Designing a minibinder for a gluconate 2-dehydrogenase subunit 3 family protein

Target, from Balneolaceae: MRLKTGSLSNGITRRCFLKVSAIWAGGAWIVGVPALSANPYRVLTDQEAEIMDALADCIIPPGDFYGGKDALVTRFIDRQIGPYGHLQKEKEMYQTCLSALNRGSKAEFGRNFVDLFEEQKIVYLTDIEGGKYNHQSNERGWGRFSPSAFFNTVRNHCMMGFYGSPDHGGNKDYVSYRMLGLF

Starting binder: MTVKEIVAKILSLVSGKNLFDYLKNYKELEKEIRKIVKELLSEETKKEVREYLIKVIDEMIEKL

Computed backbone of the complex, before any changes:
């Protein structure tokens, strides 16, 4: 049995570190244990990273160049909220608020945030930014954190990861410079 | 434009605007910056912009 195809491996390569470890056995895919093979993150769970990737792409949209996801803004955040990172105090905020953001998406749209249509993601994030969910935020799962403050903070961190030195974990292949013609 | 003015313009891509207005204008602002860089900057000035942008962002990160 063949374990791969060229077209399948290309699609899997763009996403495989986050979602798929599979082997071909007996005519069926066997999904491996992702924690043994796939989680590249020091702090974030796979689900948190998936939500953060989608959020980063909303803030820095992909086009002719990488958006926030392919520029590895999530890796920047993971490294910075981990040991020796500059965002250690923000670790609890990310762990609480990414989950709460996803719960709110399900409450408003019946779907996980990553599964929303692009227009729905922007409407939802605009509502968060505007403070729609600040009322009763603890009951909505945001704990002690303000949803609008979380969004503004994450937007700033996405920009730092996208335009900053790749040594901090983002700006993969110096994509922000290439996008702006600075190379 | 000076190096500081160009870097301020790059940083304005995401600052001072709500998400909806930012996204509405994002592509036009990116094109404007790209046009300035392509048409008005020497290779020496492009290097200075890269170095200053990294410096400014690294200072922001280190103060977190």
């Amino acid at each position: 049995m063949r374990l791969k195809t060229g077209s399948l491996s290309n699609g899997i390569t763009r996403r495989c570190f986050l979602k798929v470890s599979a082997i071909w056995a007996g005519g069926a895919w066997i999904v491996g244990v992702p924690a043994l093979s796939a989680n590249p993150y020091r702090v974030l769970t796979d689900q948190e990273a998936e939500i953060m990737d989608a959020l980063a792409d909303c803030i820095i949209p992909p086009g002719d160049f990488y958006g926030g996801k392919d520029a590895l803004v999530t890796r920047f955040i993971d490294r910075q909220i981990g040991p020796y990172g500059h965002l250690q105090k923000e670790k609890e905020m990310y762990q609480t608020c990414l989950s709460a953001l996803n719960r709110g998406s399900k409450a408003e749209f019946g779907r996980n945030f990553v599964d929303l249509f692009e227009e729905q993601k922007i409407v939802y994030l605009t509502d968060i930014e505007g403070g729609k969910y600040n009322h009763q935020s603890n009951e909505r799962g945001w704990g002690r954190f303000s949803p609008s403050a979380f969004f503004n903070t994450v937007r700033n961190h996405c920009m730092m990861g996208f335009y900053g030195s790749p040594d901090h974990g983002g700006n993969k292949d110096y994509v922000s410079y290439r996008m702006l013609g600075l190379f | 434009m000076t190096v500081k003015e160009i870097v301020a313009k790059i940083l304005s891509l995401v600052s001072g605007k709500n998400l909806f207005d930012y996204l509405k204008n994002y592509k036009e602002l990116e094109k404007e910056i790209r046009k300035i860089v392509k048409e008005l900057l020497s290779e020496e000035t492009k290097k200075e912009v890269r170095e200053y942008l990294i410096k400014v962002i690294d200072e922001m990160i280190e103060k977190l």

The binder's three helices meet a largely hydrophobic site, including target F151, M159, M160, Y163 and the stretch from Y177 to F183. All structures and binding effects here are computed, not measured. Each round mutates the template, the best design so far. Residues belong to the binder unless marked as the target's.

Problem 1. R34, in helix 2, hydrogen-bonds to the backbone of target M179. What happens to predicted binding with R34G?

Solution. It weakens. Glycine only grazes target L180, and I10 loses target Y163. Losing the side chain probably costs both contact and helix stability.

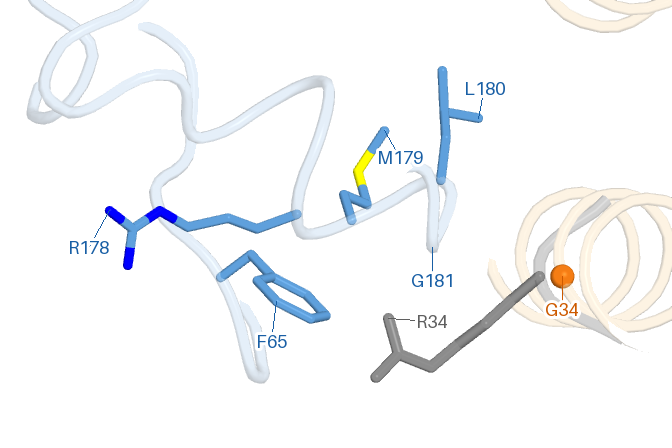
R34G near target M179 and L180, with the old side chain gray, the new one orange and target residues blue. Dashes in these pictures mark polar contacts in a single prediction; the description keeps to bonds found in a majority of the models.

Problem 2. I10, in helix 1, rests against target Y163 and L180, R34 bonds to target M179, and the terminal L64 meets target H86, L87 and M160. What do I10S, R34K and L64A do to predicted affinity?

Solution. They lower it. Serine makes no lasting contact, lysine meets target L180 without the bond, and alanine hardly reaches the surface. Any of these losses could contribute.

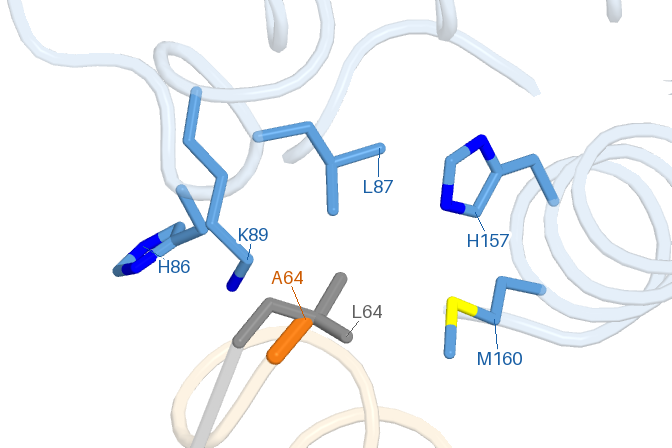
L64A near target H86, L87 and M160.

Problem 3. In helix 2, L19 contacts target L125, F151 and, through a backbone bond, E129. Y22 bonds to target I59's backbone and touches target R155, while Y26 lies against target P61. With L19E, Y22M and Y26G, is predicted binding stronger or weaker?

Solution. Much weaker, and the binder cannot be placed reliably. Putting a charge on a hydrophobic patch while removing two rings plausibly undoes this face.

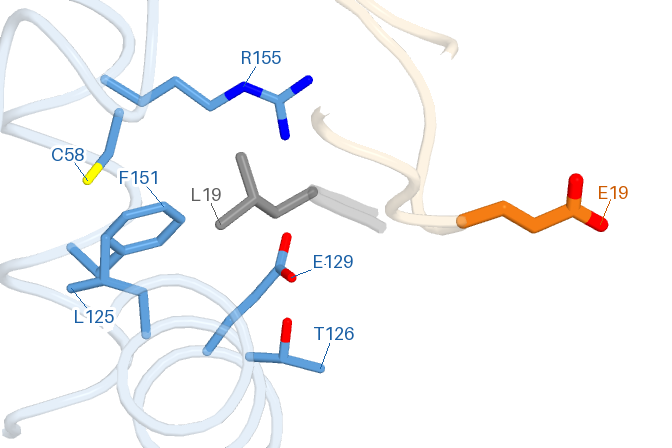
L19E, laid onto the earlier design's pose, near target L125, E129 and F151.

Problem 4. E30, in helix 2, touches target M179. What happens to predicted binding if we go with E30D?

Solution. It is roughly unchanged. The shorter acid just brushes target L180, suggesting that glutamate's contact adds little.

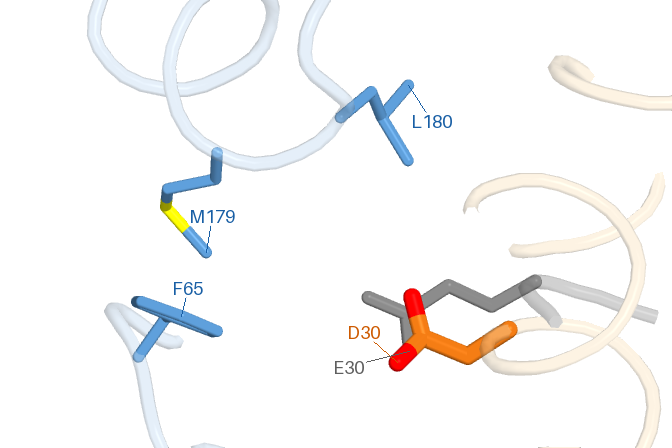
E30D near target M179 and L180.

Problem 5. R50, in helix 3, lies along target Y177, L182 and F183, hydrogen-bonding to Y177 and L182. What does R50M do to predicted affinity?

Solution. Nothing meaningful. Methionine keeps the same neighbours without the bonds, so arginine's nonpolar stem may matter more than its charge.

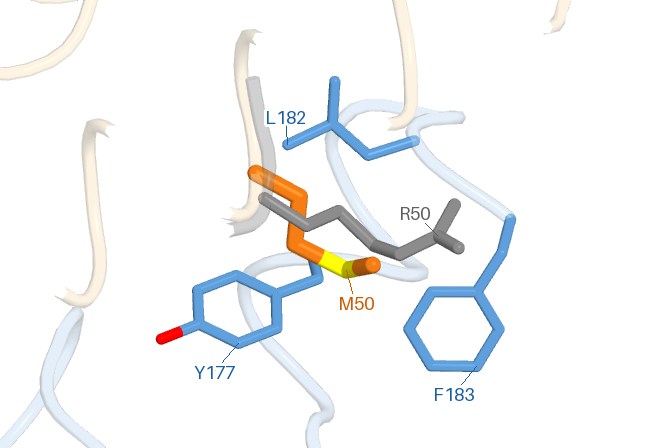
R50M near target Y177, L182 and F183.

Problem 6. Return to R34 and its bond to target M179. Pick the word for the R34H variant's predicted binding: stronger or weaker?

Solution. Neither; about equal. Histidine bonds to the backbone of target M179 and G181 and touches target L180, apparently covering arginine's role.

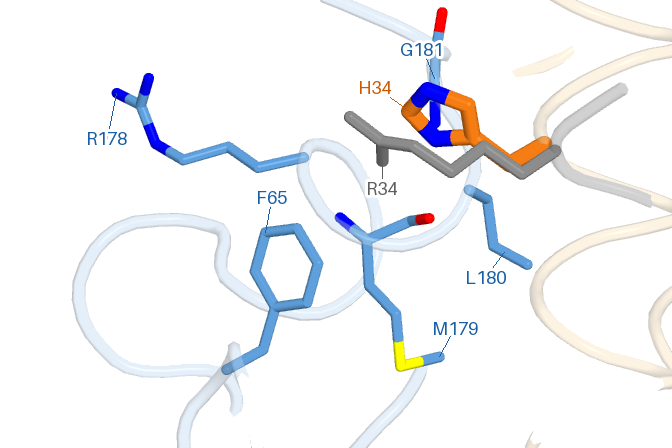
R34H near target M179, L180 and G181.

Problem 7. K9, in helix 1, has no lasting target contact, and F20, in helix 2, skims target T126. I57, in helix 3, meets target M160, Y163 and G164. What happens to predicted binding with K9L, F20K and I57T?

Solution. It improves, and this becomes the template. L9 and K20 stay clear of the target, T57 keeps only target Y163 and G164, and R34 loses its bond. The contacts do not explain the gain.

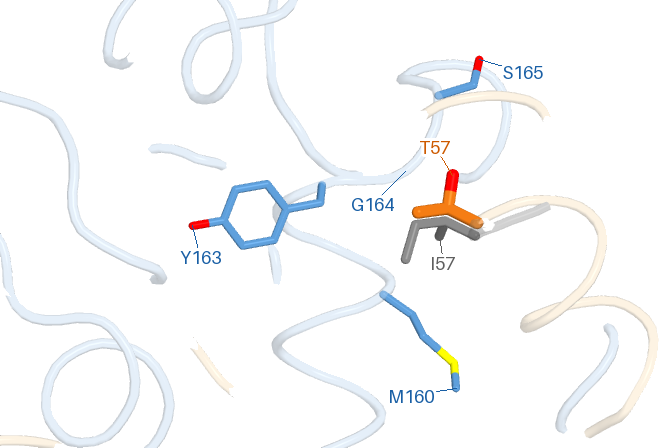
I57T near target M160, Y163 and G164.

Problem 8. L53, in helix 3, sits against target Y177. What does L53S do to predicted affinity?

Solution. It lowers it, although serine still touches and now hydrogen-bonds to target Y177, and R34's bond returns. Nonpolar bulk seems more valuable beside this ring.

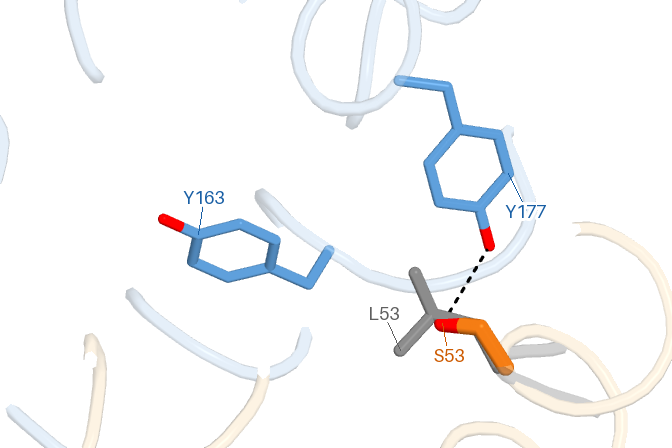
L53S near target Y163 and Y177.

Problem 9. I10 meets target Y163 and L180, and L19 meets target L125, E129 and F151. I61, in helix 3, nestles among target F76, H86, M160 and H168. With I10M, L19F and I61P, is predicted binding stronger or weaker?

Solution. Much weaker. F19 adds target C58, I59 and I122, but M10 trades target Y163 for L182, and P61 loses target F76 and H168. Helix-disrupting proline is a likely suspect, though untested alone.

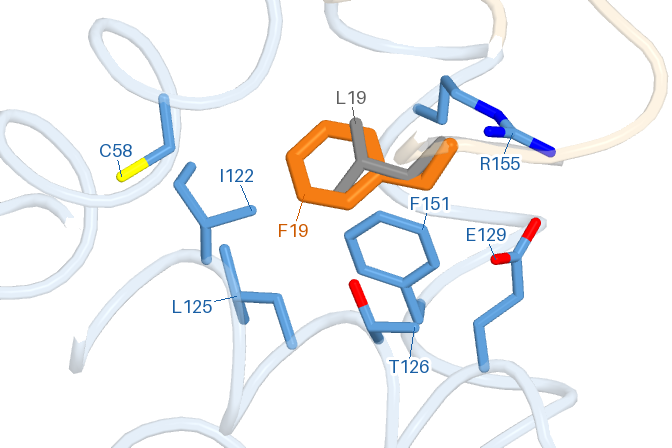
L19F near target C58, I122, L125 and F151.

Problem 10. E30 still touches target M179. What happens to predicted binding if we go with E30M?

Solution. It improves, so M30 joins the template. Methionine settles against target L180, R34's bond returns, and I54 reaches target Y174. A long nonpolar chain probably suits this spot better than either acid.

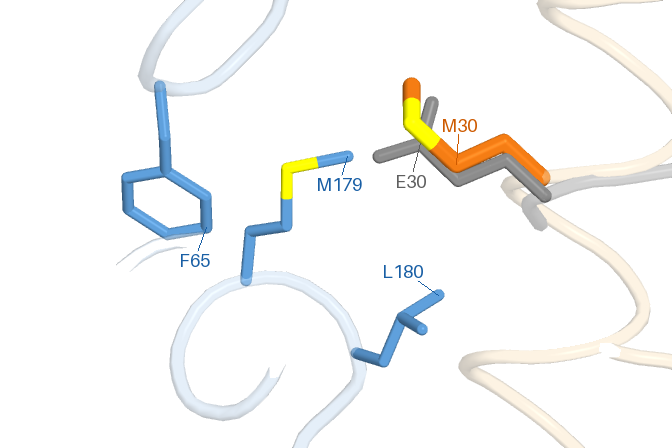
E30M near target F65, M179 and L180.

Problem 11. L19 contacts target L125, E129 and F151, Y22 bonds to target I59 and touches target R155, and nearby K27 grazes target P62. What do L19F, Y22F and K27R do to predicted affinity?

Solution. Affinity holds steady in the model. F19 spreads onto target C58, I59, I122 and R155, and R27 bonds to target P62's backbone. F22 loses its bond and most contact, so gains and losses may cancel.

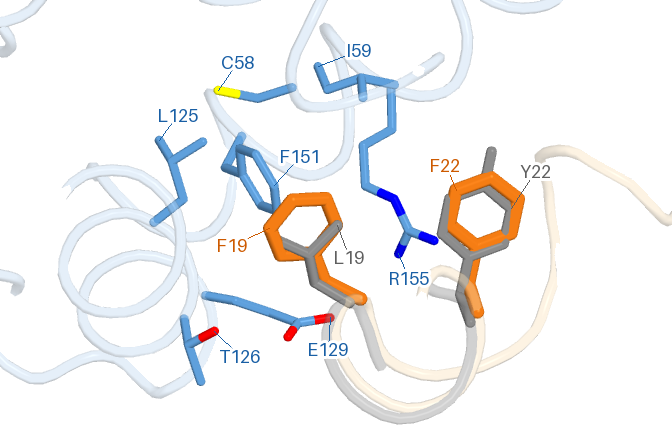
L19F and Y22F near target I59, L125, F151 and R155.

Problem 12. The loop residue G16 has no lasting contact, and L23, in helix 2, meets target P61 and I122. R34 touches target F65 and L180 and bonds to target M179. With G16L, L23I and R34F, is predicted binding stronger or weaker?

Solution. Weaker. L16 and I23 make only glancing contact, F34 meets target L180 and G181 without bonding, and Y22 loses its bond. Replacing glycine may also strain the loop.

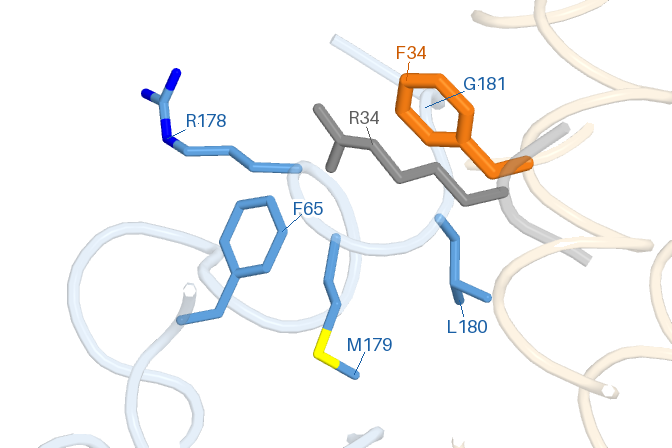
R34F near target M179, L180 and G181.

Problem 13. L23 meets target P61 and I122, and K38, in the same helix, skims target G181. D58, in helix 3, bonds to target H168. What happens to predicted binding with L23F, K38P and D58E?

Solution. It hardly moves. F23 adds target E118, E58 keeps the bond, and P38 leaves the target. These changes seem tolerated, though they could offset one another.

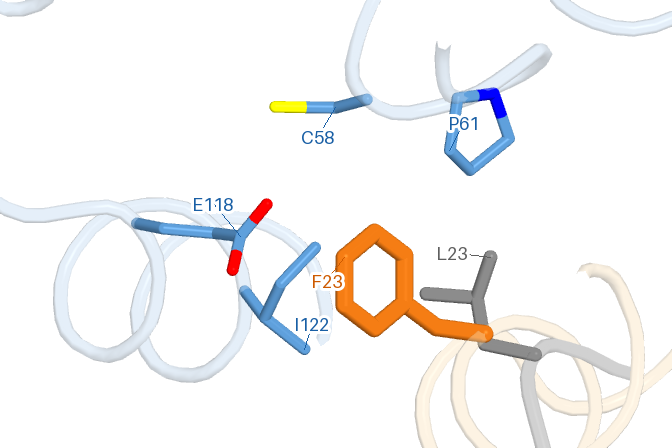
L23F near target P61, E118 and I122.

Problem 14. In helix 3, I54 contacts target Y174 and Y177, D58 bonds to target H168, and M60 contacts target M159 and M160. What do I54A, D58N and M60I do to predicted affinity?

Solution. They lower it. N58 keeps the bond, but A54 scarcely reaches target Y177, I60 loses target M159, and T57 loses target Y163. Reduced hydrophobic contact is a plausible cause.

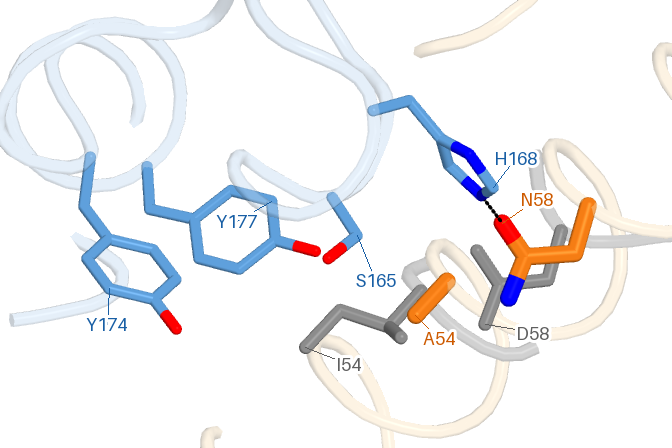
I54A and D58N near target H168, Y174 and Y177.

Problem 15. L23 still meets target P61 and I122. With L23I alone, is predicted binding stronger or weaker?

Solution. Neither. Isoleucine keeps both neighbours, which suggests that round 12's decline involved its other mutations.

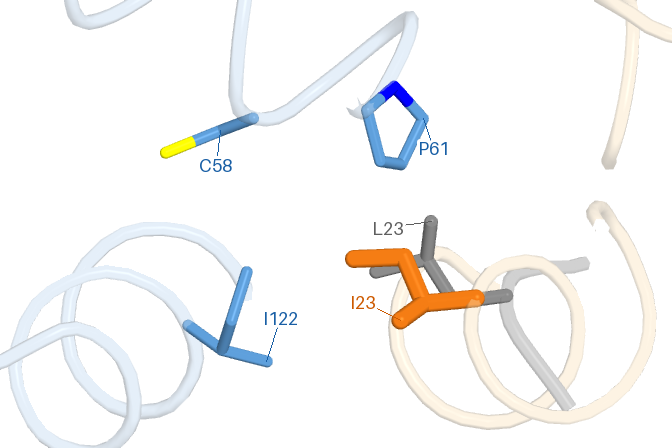
L23I near target P61 and I122.

Problem 16. L23 meets target P61 and I122. In helix 3, K46 grazes target G181 and L182, and I54 contacts target Y174 and Y177. What happens to predicted binding with L23I, K46R and I54L?

Solution. It improves, and all three enter the template. I23 keeps only target I122, R46 remains peripheral, and L54 adds target S165 to both tyrosines. Leucine may fit better there, but no variant isolates it.

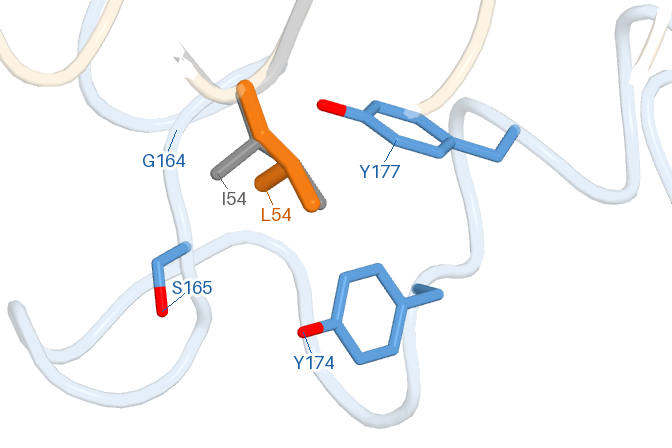
I54L near target S165, Y174 and Y177.

This last template is the best overall, with a confidently modelled interface and far better predicted binding than the start. It carries K9L, F20K, L23I, E30M, K46R, I54L and I57T.

Final binder: MTVKEIVALILSLVSGKNLKDYIKNYKELMKEIRKIVKELLSEETRKEVREYLLKVTDEMIEKL

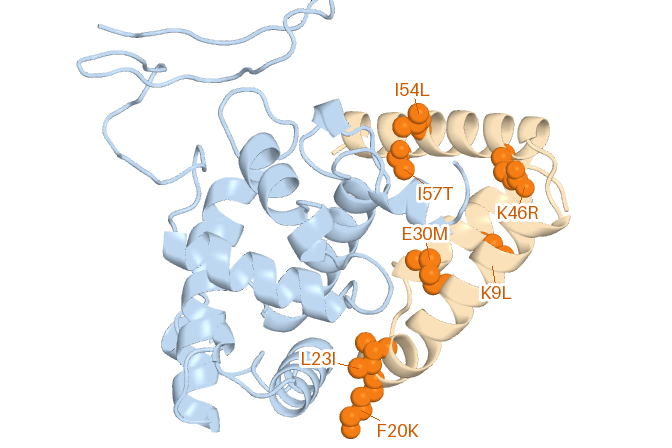
The final complex, with the target pale blue, the binder pale orange and side chains that differ from the start as orange spheres.

What does this target want? The predictions favor hydrophobic coverage, most clearly methionine at binder position 30 beside target L180 and leucine at 53 beside target Y177. Evidence from combined mutations also supports nonpolar side chains at 10, 19, 54, 60, 61 and 64, with the tyrosines at 22 and 26 retained. Position 50 accepts arginine or methionine, and 23 leucine or isoleucine. Position 34 does well with arginine or histidine, which can reach and bond to the target backbone, while 58 keeps its bond to target H168 with any polar side chain tried.

The predictions disfavor glycine at 34 and serine at 53 and, less certainly, an acid at 19, proline at 61 and small residues at 10, 54 or 64. Avoid giving up hydrophobic contact merely to gain a hydrogen bond.